# Designing a minibinder for a hemolysin-type calcium-binding repeat protein

The target is a hemolysin-type calcium-binding repeat-containing protein from Kibdelosporangium.

Target sequence: MPAPLTQLLAVVVASSGLFPVTAEPSNPLECTILGTPGADYLRGTPGDDVICGLEGNDVQLGRDGNDVLIGGPGRDILVGGPGNDELFGDDGNDVLLDTEGIGFENGGDGTDHCIGIGGTAFVRCERVITLPYQEWERAAG

Starting binder: SKGSGSGGTMSAVDLFDLADDIAEEVADKAIEYGASPELADRIKLRTRSILHDNAKPIAADMAS

Modelled complex:
């Protein structure tokens, strides 16, 4: 017999602005490729990947597909590759590079270089290079 | 261009070779987007410099 309160609890949790609401403990970051706390070289597949470097100074290649690259703490190099990719440097001084497709690059904390094309959204990037060539820095606060 | 998704280690030489390849690909894309060959070469060298500066601490960690 289904419990209406249990369904209401699930809906309330979902609607309280916790979307997505259920934390799935089996894969808390939903990473398809997971690094280590040390320096890693992580390569994606031709499909859509979620690459998580964790701590350490990492190199991540998304390759083909619409990928999500998460550098984590450390000095990271993130290369989106072909497709519409989302790159998150997180903490540290990162290089985010996605010159194929319209994507999203968030340098995060630290001093970050972001390289892309016009139409890409750049957030928290201290230096931005767009192709064919424009170089600009974020306004100092 | 080939391979499957994997985690692992790489040598410092391989990392700098990768950085050179990425800079070359950036230059090729700059040409595709309208850069002259001369401008694309400058973009390659600038990208390579940025990548090499970031790669040095990564290579040091991988060697230790």
């Amino acid at each position: 017999m289904p419990a209406p309160l249990t369904q209401l609890l699930a809906v309330v949790v979902a609607s309280s602005g916790l979307f997505p609401v259920t934390a799935e403990p089996s894969n808390p970051l939903e990473c398809t490729i997971l690094g280590t706390p040390g320096a890693d070289y992580l390569r994606g597949t031709p499909g859509d990947d979620v690459i998580c470097g964790l701590e350490g100074n990492d190199v991540q290649l998304g390759r083909d597909g619409n990928d999500v690259l998460i550098g984590g703490p450390g000095r990271d190099i993130l290369v989106g590759g072909p497709g519409n990719d989302e790159l998150f440097g997180d903490d540290g001084n990162d290089v985010l590079l996605d010159t194929e497709g319209i994507g999203f690059e968030n340098g995060g904390d630290g001093t970050d270089h972001c390289i892309g094309i016009g139409g890409t959204a750049f957030v928290r990037c201290e230096r931005v290079i767009t192709l064919p060539y424009q170089e600009w820095e974020r306004a100092a606060g | 261009s080939k391979g499957s998704g994997s985690g692992g280690t790489m040598s410092a030489v391989d990392l700098f070779d990768l950085a050179d390849d990425i800079a070359e690909e950036v230059a090729d894309k700059a040409i595709e987007y309208g850069a002259s060959p001369e401008l694309a070469d400058r973009i390659k060298l600038r990208t390579r410099s940025i990548l090499h500066d970031n790669a040095k601490p990564i290579a040091a960690d991988m060697a230790s």

All structures here are computer models, and every binding outcome is predicted from them rather than measured.

## 1. Position 5

The predicted effect of G to N at position 5 is that binding gets neither stronger nor weaker. This loop glycine only grazes the target around R43, and asparagine finds no lasting partner. The starting binder remains the current lead.

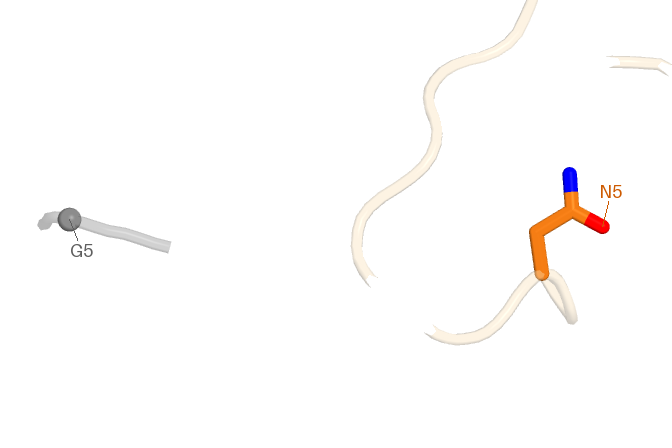
G to N at position 5, with no target residue near enough to draw; close-ups show old side chains gray, new ones orange and target residues blue. The close-ups each come from a single predicted structure, whose polar contacts are dashed; the text goes by what most predictions agree on, which may be fewer bonds.

## 2. Positions 10 and 46

From what the model says, M to L at position 10 with R to E at position 46 likely diminishes binding. In the current lead, loop residue M10 rests against target Y41. R46, on the second helix, forms a salt bridge with target E135 but also sits near the like-charged R127. The variant cannot be placed reliably, leaving the cause unresolved, and is dropped.

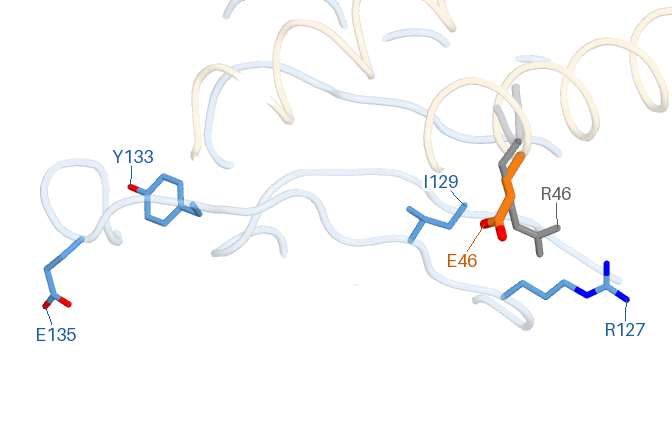
R to E at position 46, with target R127, I129, Y133 and E135.

## 3. Positions 13, 46 and 54

With V to P at position 13, R to I at position 46 and N to Q at position 54, the complex is predicted to be tighter than with the current lead.

Position 13 stays clear of the target. Isoleucine at 46 gives up the salt bridge but removes the positive charge beside target R127. On the same helix, Q54 keeps asparagine's hydrogen bond to the backbone of target N93 and adds one to that of D76. Longer reach and reduced repulsion are both plausible explanations, though neither is isolated. This variant becomes the current lead.

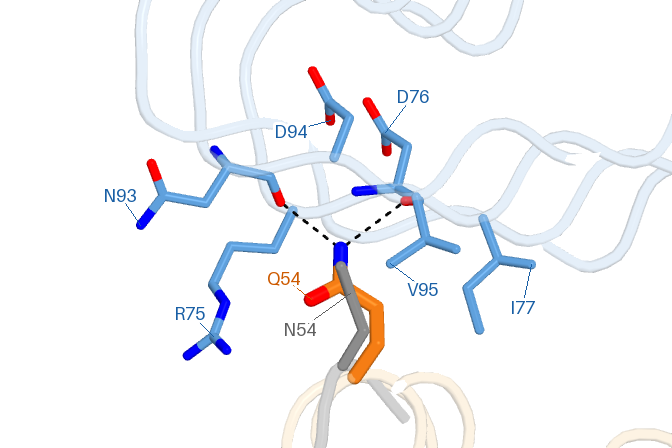
N to Q at position 54, with target R75, D76, I77, N93, D94 and V95.

## 4. Positions 10, 25 and 54

The effect of M to I at position 10, E to D at position 25 and Q to N at position 54 is predicted to be weaker binding. I10 still meets target Y41, and the shorter D25 in the first helix no longer approaches the like-charged target E100. N54, however, loses glutamine's hydrogen bonds to the target backbone and its contact with target R75. That loss is the most visible suspect, and the current lead stays.

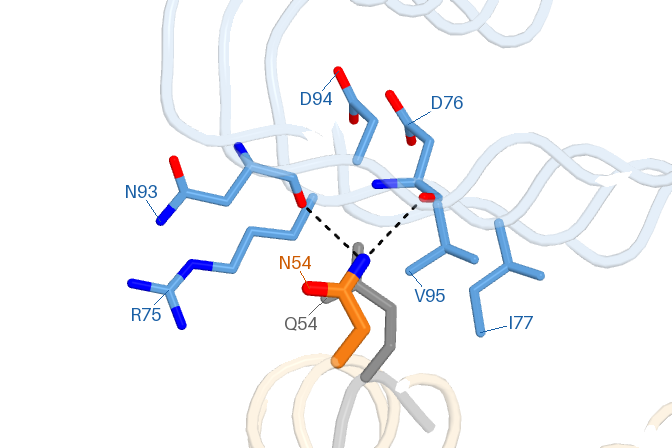
Q to N at position 54, with target R75, D76, I77, N93, D94 and V95.

## 5. Positions 46 and 50

According to the model, I to D at position 46 with I to H at position 50 likely diminishes binding greatly. I46 only brushes target R127 and I129, while I50 lies against V95 and H113. No dependable complex emerges. Polar groups may suit this partly hydrophobic strand surface poorly, and neither change is kept.

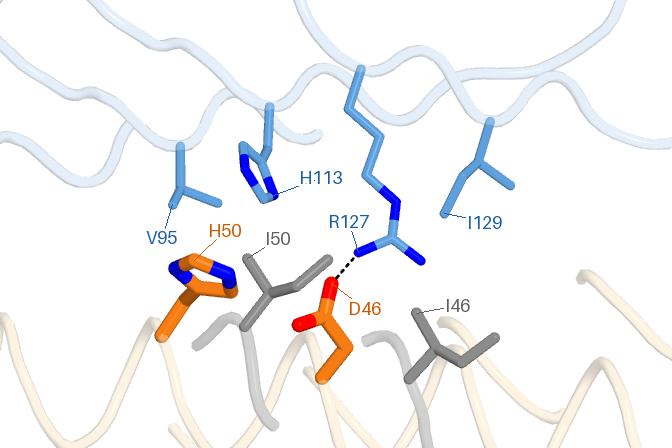
I to D at position 46 and I to H at position 50, with target V95, H113, R127 and I129.

## 6. Positions 29 and 57

The complex bearing K to E at position 29 and P to I at position 57 is predicted to be far looser. K29, on the first helix, forms a salt bridge with target E100, and P57, on the second, touches target R75. The variant's placement is uncertain. Charge reversal could repel E100, but replacing the rigid proline may also matter. Both changes are discarded.

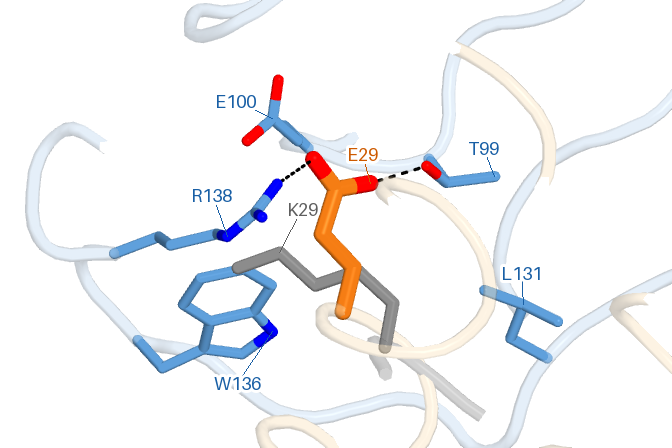
K to E at position 29, with target T99, E100, L131, W136 and R138.

## 7. Positions 26 and 29

The effect of V to I at position 26 with K to A at position 29 is expected to be much weaker binding. V26 nestles among target L97, T99 and L131, where an extra carbon might crowd, and alanine cannot form lysine's salt bridge. Without a trustworthy model of the complex, these explanations cannot be separated. The current lead stands.

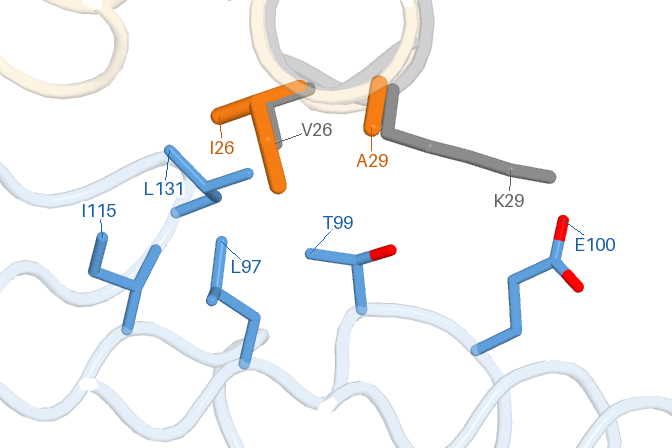
V to I at position 26 and K to A at position 29, with target L97, T99, E100, I115 and L131.

## 8. Position 58

In the model, I to Q at position 58 likely diminishes binding sharply. I58, on the second helix, covers target N57, V59 and I77. The glutamine variant finds no convincing fit and is rejected. This lone change suggests that the valine and isoleucine on these target strands need a nonpolar partner.

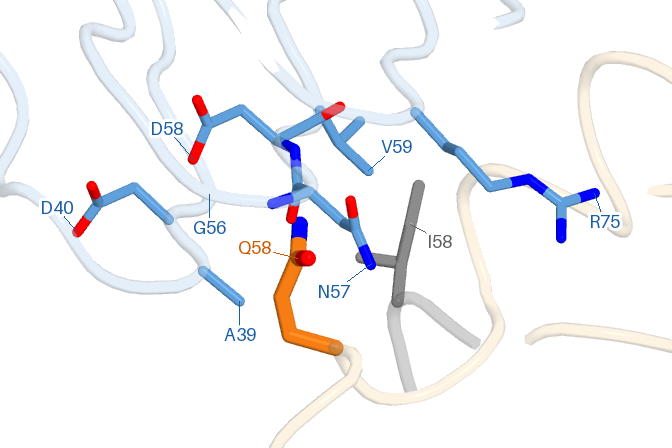
I to Q at position 58, laid onto the earlier pose, with target A39, D40, G56, N57, D58, V59 and R75.

## 9. Positions 5 and 61

With G to N at position 5 and D to E at position 61, the complex is predicted to be tighter. Position 5 has no stable contact before or after. Near the end of the second helix, E61 keeps aspartate's hydrogen bond to target N57 and also reaches the backbone of A39. Since the position 5 change was neutral earlier, glutamate's extra length is the likelier cause. Both changes enter the current lead.

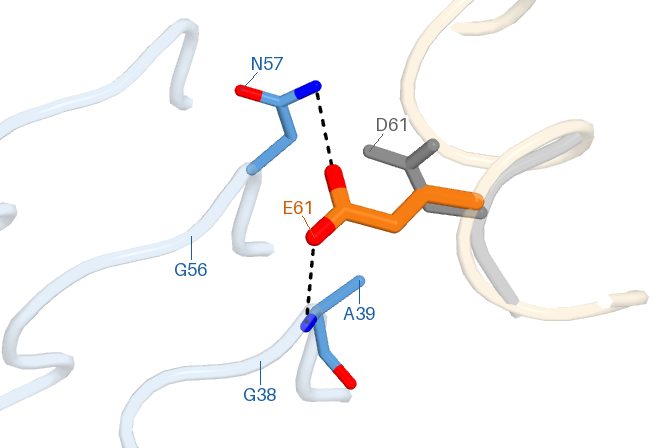
D to E at position 61, with target G38, A39, G56 and N57.

## 10. Position 19

The predicted effect of A to V at position 19 is stronger binding. Alanine in the first helix makes no lasting contact, whereas valine just reaches target I77. It may fill a little space beside that hydrophobic residue, although so light a touch hardly explains the gain. The current lead now carries V19.

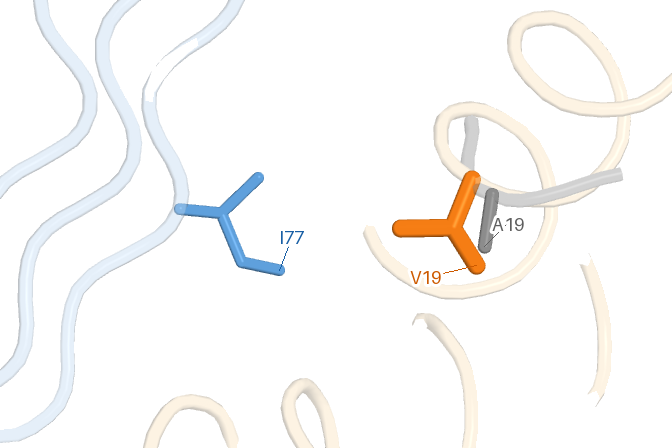
A to V at position 19, with target I77.

## 11. Positions 47 and 55

From what the model says, T to W at position 47 with A to V at position 55 likely diminishes binding severely. Both sit on the second helix, T47 skimming target L97 and I115, and A55 skimming I77. The variant has no reliable placement and is set aside. Light contact need not mean spare room, and either larger residue might hold the helix off the strands.

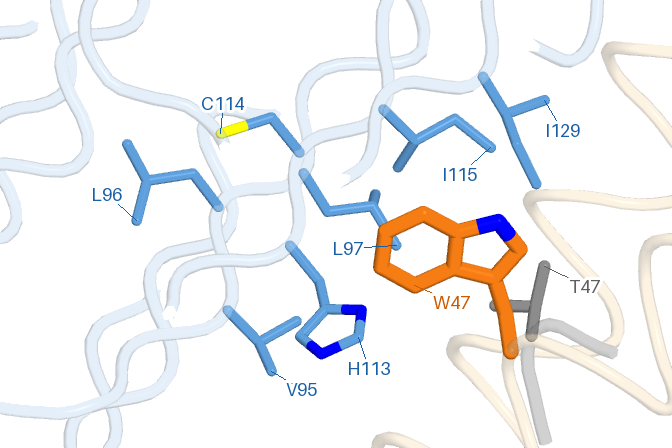
T to W at position 47, with target V95, L96, L97, H113, C114, I115 and I129.

## 12. Position 29

The complex bearing only K to E at position 29 is predicted to be far looser. Glutamate still lies against target T99 and E100, but like charges now face each other where the salt bridge was. Binder E25 also comes near E100, and binder Y33 loses its hydrogen bond to the target's T99 backbone. Together with the earlier variants, this points to a need for positive charge, so K29 stays.

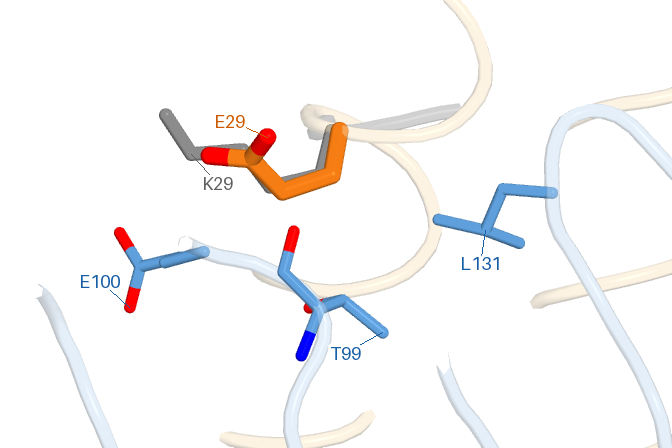
K to E at position 29, with target T99, E100 and L131.

## 13. Positions 15 and 61

The expected effect of L to I at position 15 with E to Q at position 61 is essentially unchanged binding. I15, in the first helix, meets target V59 more fully than leucine does. Q61 keeps the hydrogen bonds to target N57 but loses the one to A39. The changes may offset each other, or length may matter more than charge at 61. Neither is adopted.

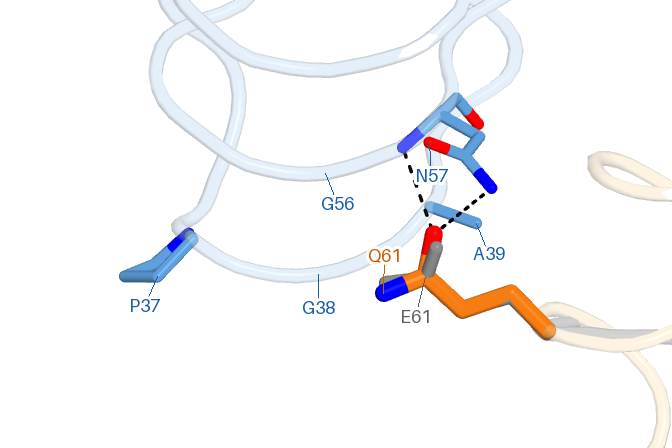
E to Q at position 61, with target P37, G38, A39, G56 and N57.

## 14. Position 62

According to the model, M to S at position 62 likely diminishes binding greatly. Methionine, at the end of the second helix, stretches across target A39, D40 and Y41, while serine scarcely reaches A39. The long nonpolar side chain apparently anchors this end of the binder, and it is retained.

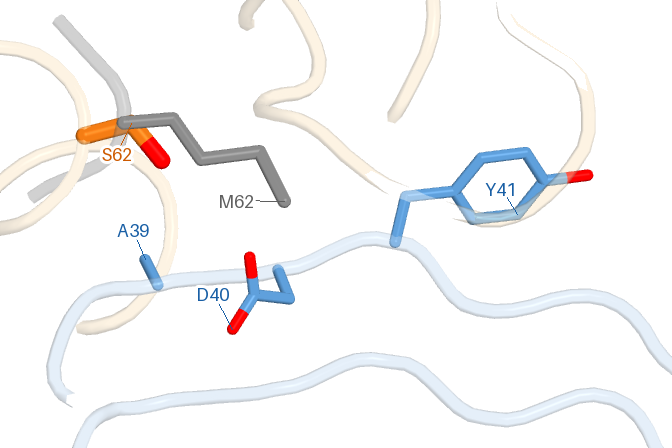
M to S at position 62, with target A39, D40 and Y41.

## 15. Positions 9, 33 and 45

With T to S at position 9, Y to G at position 33 and L to N at position 45, the complex is predicted to be looser. Positions 9 and 45 have no consistent target contact either way. Y33, on the first helix, lies against target I117 and L131 and hydrogen-bonds to the T99 backbone, all of which glycine gives up. That probably matters most, though glycine and asparagine could also destabilize the helices. The current lead is unchanged.

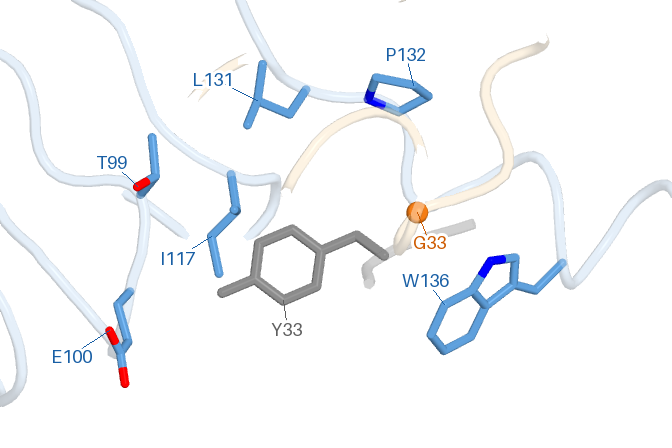
Y to G at position 33, with target T99, E100, I117, L131, P132 and W136.

## 16. Position 61

The predicted effect of E to D at position 61 is weaker binding. Aspartate still touches target A39 and N57 but makes none of glutamate's hydrogen bonds, and binder Q54 loses contact with target R75. Because the charge is the same, this lone change supports reach as the explanation. E61 stays.

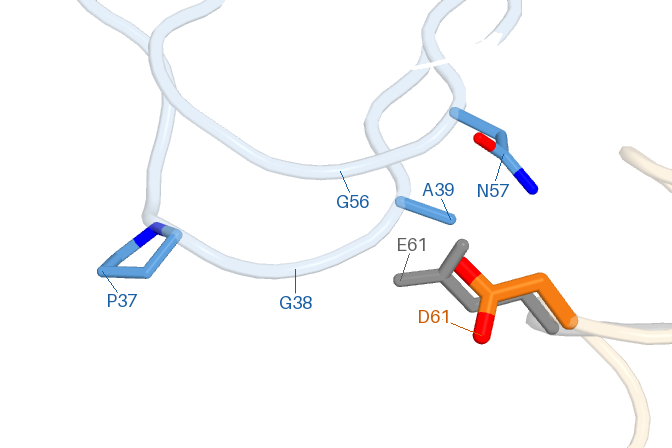
E to D at position 61, with target P37, G38, A39, G56 and N57.

## What the target wants from a binder

The best design is variant 10, predicted to bind far more strongly than the starting binder. It carries N5, P13, V19, I46, Q54 and E61.

Final binder: SKGSNSGGTMSAPDLFDLVDDIAEEVADKAIEYGASPELADRIKLITRSILHDQAKPIAAEMAS

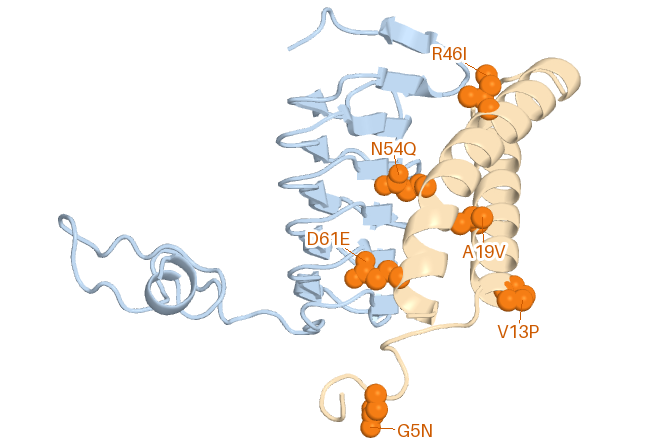
The final complex, with the target pale blue, the binder pale orange and side chains that differ from the start as orange spheres.

The predictions favor nonpolar side chains across the target's strands. Single changes support I58 over target V59 and I77, M62 over A39 to Y41, and V19 near I77. Binder L18, I22, V26, I43, I50 and L51 extend this hydrophobic face, though none is tested alone.

Around that face, the predictions favor precisely placed polar groups: positively charged K29 opposite target E100, and a side chain as long as glutamate at 61 to hydrogen-bond with target N57. Evidence from combined changes also favors Q54 reaching the target's D76 and N93 backbone, and aromatic Y33 beside target I117 and L131.

The models argue most clearly against negative charge at 29, a polar residue at 58, and shortening at 61 or 62. Acidic residues at 46 and added bulk at 26, 47 or 55 also look unfavorable, but are seen only alongside other changes.